The binder covered a largely hydrophobic surface, bordered by charged side chains, where helices, strands and loops of the target meet. That target was an Activator of Hsp90 ATPase homologue 1/2-like C-terminal domain-containing protein from Actinomycetes, and the binder was a 63-residue minibinder with three helices. All structures and outcomes here were computed, not measured, and real binding may differ.

Target sequence: MIDVDHQISTVRRRLGTRMLETGEARVLTIGQTYDASVQDVWDALTNPERIPRWFLPVSGDLREGGHYRLEGNAGGTIGSCDAPTSFTASWEFGGQVSWIEVSLAAEPTGTRLELVHIAHVDDDTWERFGPGAVGVGWDMALSGLAEHLATGEAADPAEAERWTGSAEGRRFVELSSERWRQASVEFGTDEAAAHGAAERTTAFYTGAEEPEGQG

Starting binder: FKGVDPDDMLSYLLRELESIVDNDGDENDFYYTLFNLKMPFIFFPLEDVDRIRELRRRWRAAR

In silico complex, binder last:
């Protein structure tokens, strides 16, 4: 059972941009250090029997050049892979393509994971919801990974359902969204704009009441 | 959502949420349906995001 405040506070979040051939892309970086070996974290990230235990059911060919699919979520192609420390992949969802870069590094206290998500997001969508519209999902993923690495157990779908609807689950979303708001302000987003975007993202995930007339 | 094409998943989600609204479902059913798959809604068309928000408003009005 995770401590929501502890989990949220131990994650590092940063925004940036990257110029691609297709134009400027937005970059979200999220990271956490796990009390596990590089080899164990790598296995949890890349082993099709382990990924479903902390993240989502996965199918396909999990090797360089292979195609993967996360059930009800993204699919894509594995790019470069330098086992046991890094891989890249396309992240294809809803007819749109983005990219992830995942890296591991040994630290005295465990293994540092860093995930970089590179995506084109139009200004209207970004202004309305901010980085939390994808970042909350990554926070959920890293939390699941932390629990799995600590316990060795698979997530229980019935417990996940109860947790998602619980006060604790909603608090997780609120805290995650707030940390992405802070990262947005640190990157240069106007404070009032970042606040409004975070409120809309939190409301979307939790069902909290939204101000009338926002659209 | 097993076997559902990602491009069709949003339509499936919307139909499930409509069913919850139409059958006077509870808050946990609506909420869980919305967040079951860690959906990165930044990639949803804004009209579909707005549809989800409208379904929630209608659901609340029925309570």
């Amino acid at each position: 059972m995770i401590d929501v405040d502890h989990q949220i506070s131990t994650v590092r979040r940063r925004l940036g941009t990257r110029m691609l051939e297709t134009g400027e892309a937005r970059v979200l970086t999220i990271g956490q250090t796990y009390d596990a070996s590089v080899q164990d974290v790598w296995d949890a990230l890349t082993n099709p029997e382990r990924i479903p235990r902390w993240f989502l059911p996965v199918s396909g060919d999990l090797r360089e050049g292979g195609h993967y699919r996360l059930e009800g979520n993204a699919g894509g192609t594995i790019g470069s892979c330098d086992a046991p420390t890094s891989f890249t992949a396309s992240w294809e969802f809803g007819g749109q393509v983005s990219w992830i870069e995942v890296s591991l590094a040994a630290e005295p206290t465990g293994t540092r994971l860093e995930l970089v998500h590179i995506a084109h997001v139009d200004d209207d969508t970004w202004e309305r919801f901010g980085p939390g519209a994808v970042g909350v999902g990554w926070d959920m993923a890293l939390s699941g990974l932390a629990e799995h690495l600590a316990t060795g157990e698979a997530a229980d779908p019935a417990e996940a359902e109860r947790w998602t609807g619980s006060a604790e689950g909603r608090r997780f979303v609120e805290l995650s969204s707030e940390r992405w708001r802070q990262a947005s302000v640190e990157f240069g987003t106007d404070e009032a704009a970042a606040h409004g975007a975070a409120e809309r993202t939190t409301a979307f995930y939790t069902g909290a009441e939204e101000p009338e007339g926002q659209g | 959502f097993k076997g559902v094409d990602p491009d069709d998943m949003l339509s499936y989600l919307l139909r499930e949420l409509e069913s919850i609204v139409d059958n006077d479902g509870d808050e946990n059913d609506f909420y869980y349906t919305l967040f079951n798959l860690k959906m990165p809604f930044i990639f949803f068309p804004l009209e579909d995001v707005d549809r989800i928000r409208e379904l929630r408003r209608r659901w609340r009005a029925a309570r």

Round 1 made the change I42A, in the binder's loop between helices 2 and 3, and was predicted to be beneficial. Isoleucine had lain against target V121, T125, W126, A133 and V134. Alanine kept only A133 but formed a backbone hydrogen bond with it, while binder L46 gained contact with target D124 and T125. The smaller side chain may have let the loop settle closer. This became the best design so far.

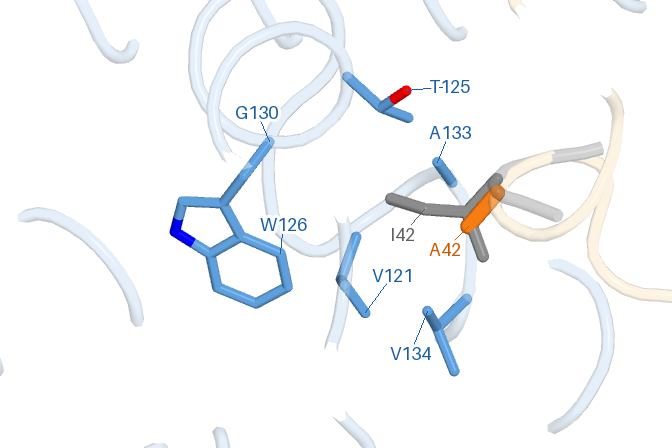
I42A with target V121, T125, W126, A133 and V134, showing the old side chain in gray, the new one in orange and target residues in blue. Each close-up shows one of several predicted models, with close polar atoms joined by dashes; only those that persist from model to model count as bonds in the text.

In round 2, M39F in helix 2 was predicted to be neutral. Phenylalanine kept methionine's contact with target F93 and added N73, suggesting that either hydrophobic side chain could serve. Methionine stayed.

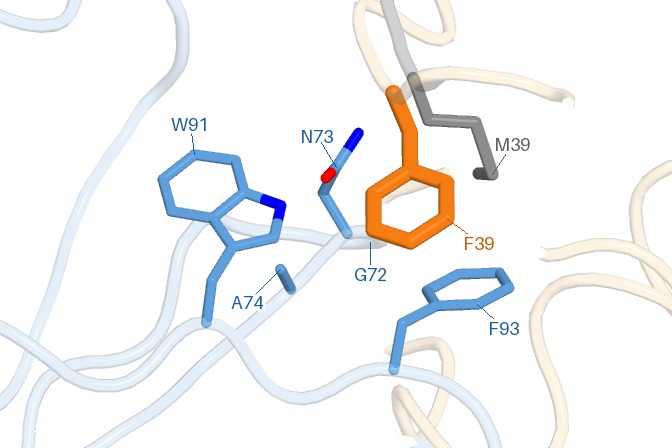
M39F with target N73, W91 and F93.

Round 3 paired helix 2 and loop changes in F35N+A42W, which ranked worse and was dropped. Asparagine gave up phenylalanine's packing against target M140, V173 and Y205, though it hydrogen-bonded to the Y205 backbone. Tryptophan spread across target V121, W126, P131 and their neighbors. Lost hydrophobic contact at 35 or crowding at 42 could have been responsible.

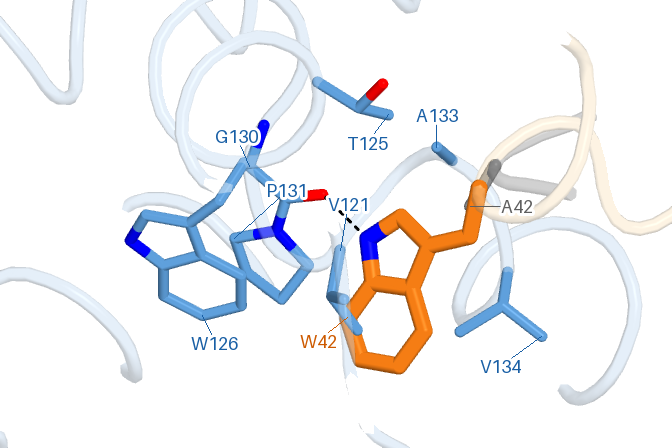
A42W with target V121, W126, G130, P131 and V134.

The predicted effect of Y32D, in helix 2, was negative in round 4. Tyrosine had rested on target A160 and E161. Aspartate lost A160 and put a negative charge beside E161, where repulsion probably added to the cost of losing the ring.

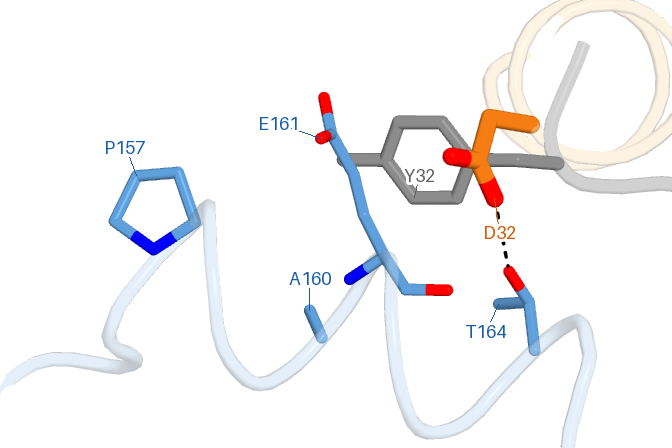
Y32D with target P157, A160, E161 and T164.

Round 5 tried F43M in the loop and ranked about level with the best design so far. Phenylalanine had touched target H117 and A119, whereas methionine lay against Q96 and S98. One set of strand contacts apparently made up for the other, and the change was not kept.

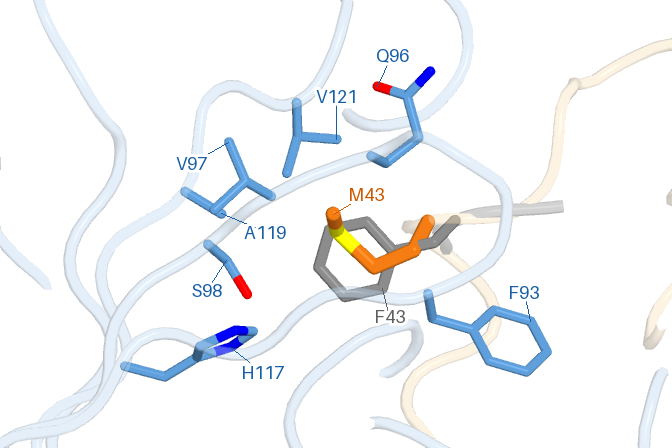
F43M with target Q96, S98, H117 and A119.

In round 6, the loop change F41L was predicted to impair binding. Leucine reached the same target residues as phenylalanine: F129, A133, T201, F204 and Y205. Elsewhere, binder Y31 and R56 lost hydrogen bonds to the target backbone, and binder F44 moved from target F93 to F204. The cost may have been indirect, since the local contacts did not explain it.

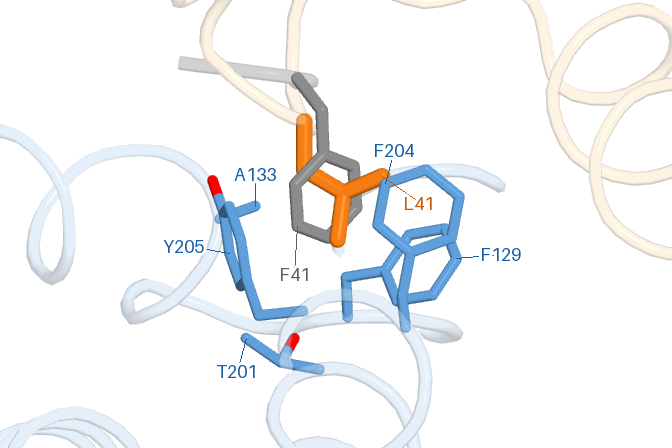
F41L with target F129, A133, F204 and Y205.

Round 7, A42L, ranked far worse. Alanine had sat against target A133, but with leucine the binder could not be placed reliably, leaving no contacts to interpret. Together with round 1, this suggested that a branched hydrophobic side chain fitted poorly here.

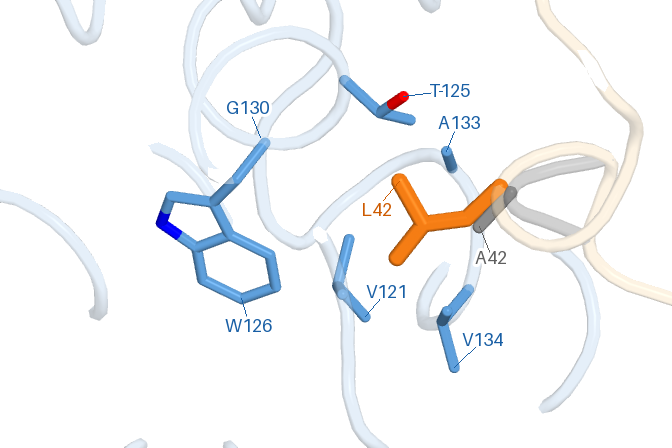
A42L with target V121, T125, W126, A133 and V134.

F35W, in round 8, was expected neither to help nor to hurt. Tryptophan preserved phenylalanine's contacts with target M140, T164, V173 and Y205 and extended to W163, G169 and T206. There seemed to be room for a larger ring, but no advantage, so the best design so far still carried only I42A.

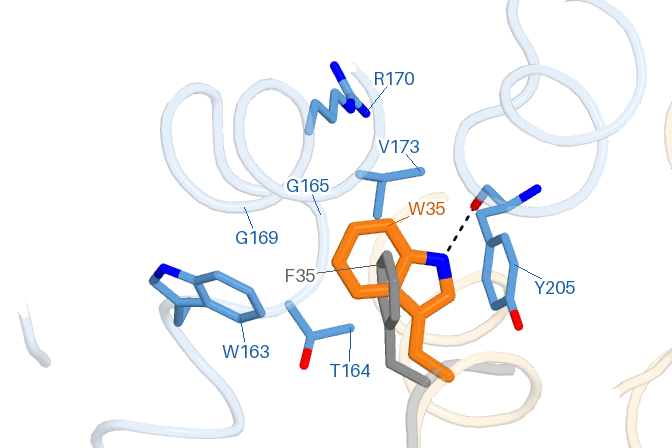
F35W with target W163, T164, G169, V173 and Y205.

Round 9 introduced K38R in helix 2, with a neutral predicted effect. Lysine had touched target F55 and L56. Arginine lay against F55 and M140 and hydrogen-bonded to the backbone of target W54. The two long, positive side chains appeared interchangeable in this pose, and lysine was retained.

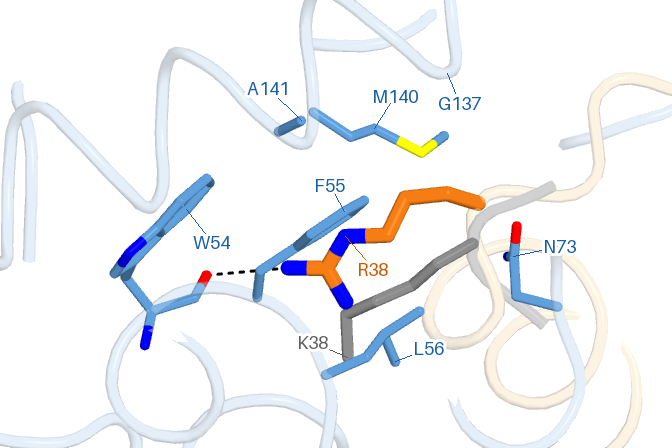
K38R with target W54, F55, L56 and M140.

In round 10, F44T in the loop was predicted to improve binding greatly. Phenylalanine had leaned on target F93, while threonine only grazed T125, and the whole binder shifted. Binder F1 now met target E71 and G72, the backbone of binder V4 hydrogen-bonded to target R69, and binder Y31 left target T206. Removing the ring probably allowed a better overall fit, since threonine itself contributed little contact. F44T was carried forward with I42A.

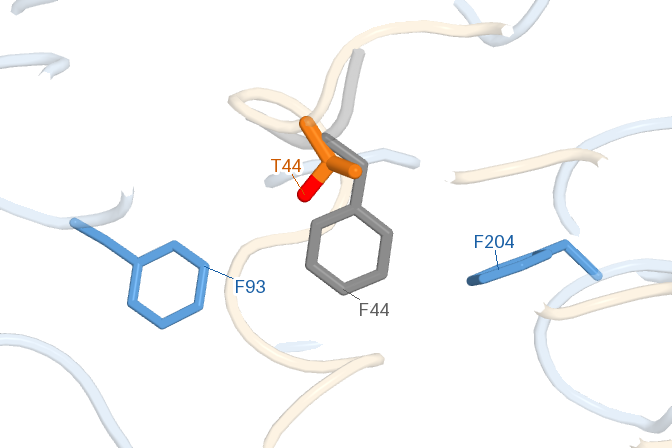
F44T with target F93 and F204.

Round 11 placed L34Y in helix 2 and was predicted to be strongly deleterious. Both side chains touched only target E161, so the local contacts offered little explanation. However, binder L13 and F35 lost contact with target F93 and L56, respectively, and binder E27 lost its salt bridge to target R162. The larger ring may have displaced the helix.

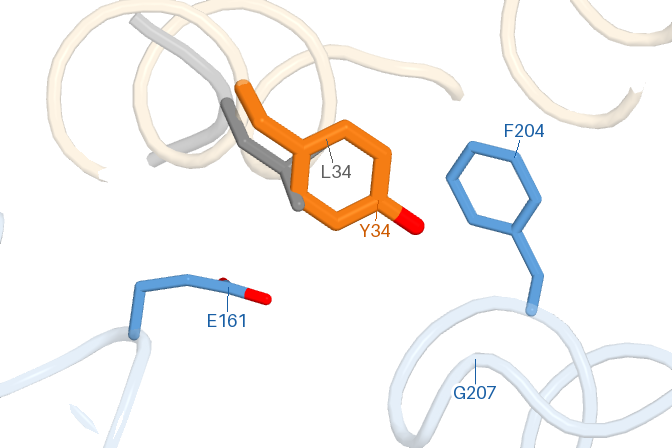
L34Y with target E161, F204 and G207.

F35Y+F41P ranked far worse in round 12. Tyrosine kept the target contacts that F35 made in the shifted pose: L56, P157, A160 and E161. Proline gave up target F129, A133, F204 and Y205 and merely brushed V134. Vacating that aromatic pocket and constraining the loop seemed the likelier cause, although neither change was tested alone.

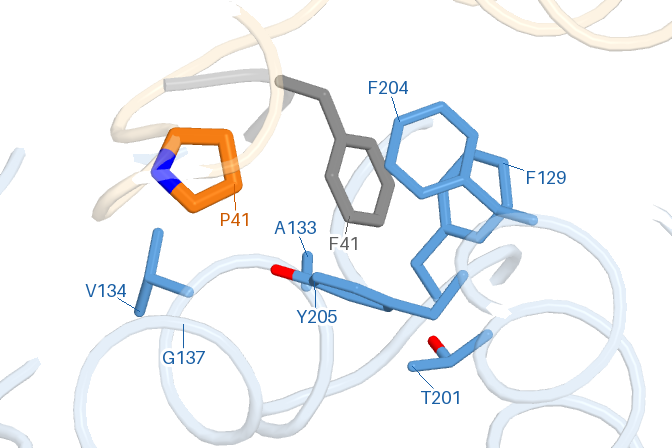
F41P with target F129, A133, V134, F204 and Y205.

Round 13 combined Y31F+R57P and was expected to hurt severely. In helix 2, Y31 had lain along target A158, E161 and R162, and in helix 3, R57 had formed a salt bridge with target E209. The variant yielded no dependable model of the complex. Proline removed a charge and may have disrupted its helix, but a cost from the missing tyrosine hydroxyl could not be excluded.

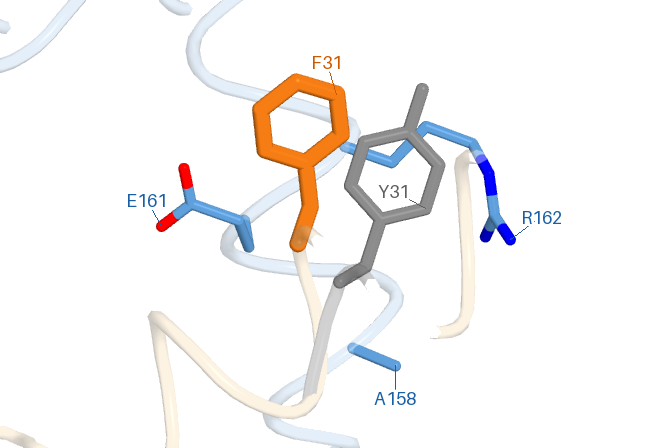
Y31F, laid onto the earlier design's pose, with target A158, E161 and R162.

In round 14, the predicted effect of P40E+F41L was strongly positive. At the end of helix 2, proline had touched only target F93. Glutamate kept that contact, reached N73 and hydrogen-bonded to W91, whose ring NH can donate to a carboxylate. Leucine held phenylalanine's place among target F129, A133, F204 and Y205. The new hydrogen bond was a plausible source of the gain, but F41L had been tried alone only before the pose shifted, so the credit could not be divided. Both changes entered the best design so far.

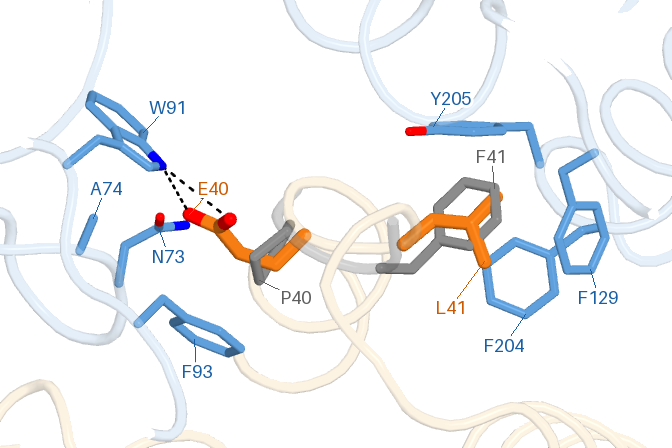
P40E+F41L with target N73, W91, F93, F129, F204 and Y205.

Round 15, A42K+R56H, was predicted to be neutral and was not adopted. Lysine preserved alanine's backbone hydrogen bond to target A133 and traded V121 for H117, perhaps because a flexible, unbranched chain could bend out of the way. In helix 3, histidine lost arginine's salt bridge to target E161 and its hydrogen bond to the F204 backbone. Opposing effects may have cancelled.

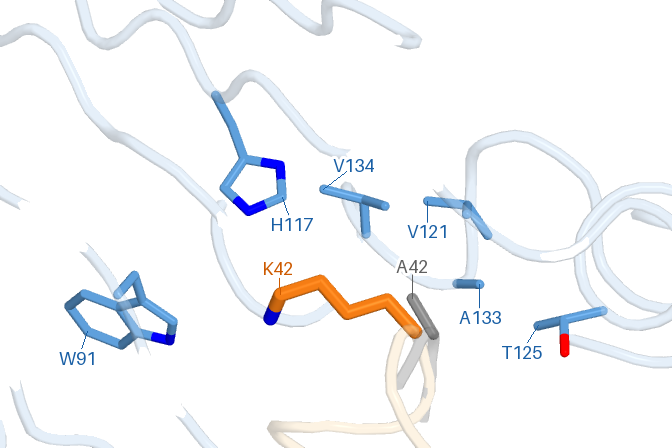
A42K with target H117, V121, A133 and V134.

D7A+L46N left the ranking about unchanged in round 16 and was set aside. In helix 1, alanine removed a negative charge near target E92 while keeping the backbone hydrogen bond to G95. In helix 3, asparagine exchanged leucine's contacts with target D124, T125 and F129 for a hydrogen bond to R128. Reduced repulsion and the new bond may have offset the lost packing.

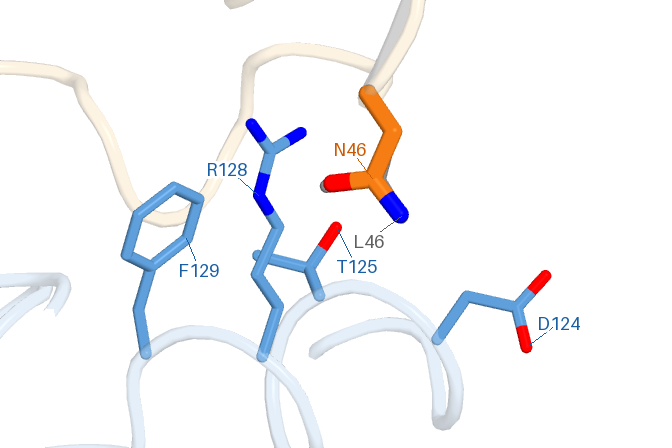
L46N with target D124, T125, R128 and F129.

Round 17 tested L34K+D50T, which was predicted to impair binding. Lysine formed a salt bridge with target E161, which leucine had simply touched, but binder R56 lost its own bridge to E161 and binder E27 lost its bridge to target R162. Threonine in helix 3 also gave up aspartate's bridge to target R128. The new charge pair apparently failed to repay these losses, though either change could have been at fault.

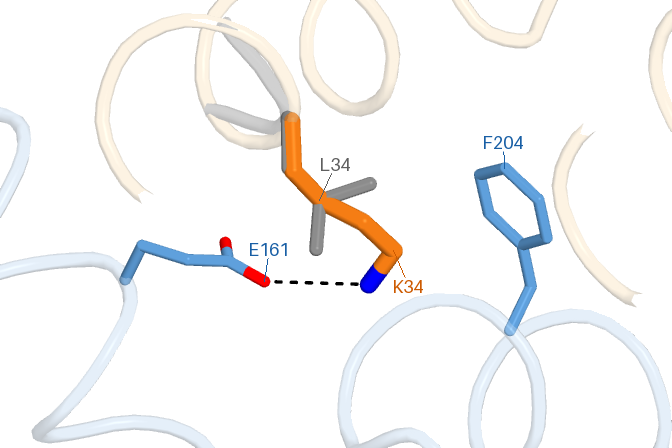
L34K with target E161 and F204.

The best design overall came from round 14. It carried P40E+F41L+I42A+F44T, ranked far better than the start and had a confidently predicted interface.

Final binder: FKGVDPDDMLSYLLRELESIVDNDGDENDFYYTLFNLKMELAFTPLEDVDRIRELRRRWRAAR

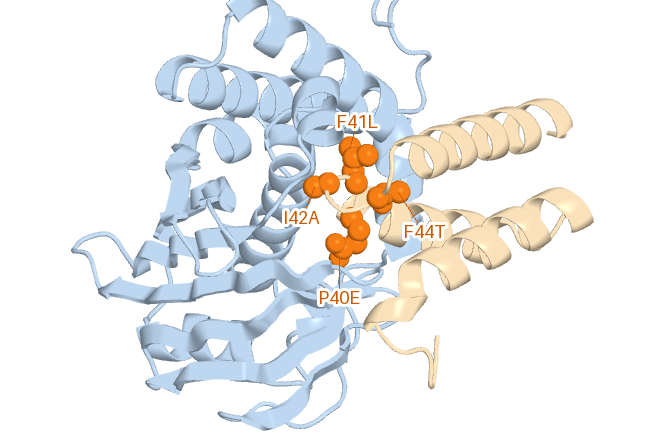
The final complex, with the target in pale blue, the binder in pale orange and the side chains of P40E+F41L+I42A+F44T as orange spheres.

The predictions favored an interface centered on the end of binder helix 2 and the following loop. In the best combination, glutamate at 40 accepted a hydrogen bond from target W91, and a hydrophobic side chain at 41 sat among target F129, F204 and Y205. Position 42 did best with alanine, its backbone bonded to target A133, and position 44 did far better with threonine than with phenylalanine. Before the pose shifted, positions 39 and 43 accepted either methionine or phenylalanine, 35 either phenylalanine or tryptophan, and 38 either lysine or arginine.

Around this center, the favored design paired binder E27 with target R162, binder K38 and R56 with target E161, binder D50 with target R128, and binder R53 and R57 with target E209. The predictions argued against branched hydrophobic residues at 42, aspartate at 32 and tyrosine at 34. On the weaker evidence of paired changes, they also disfavored proline at 41 or 57, asparagine at 35, tryptophan at 42, and gaining a salt bridge at the expense of existing ones.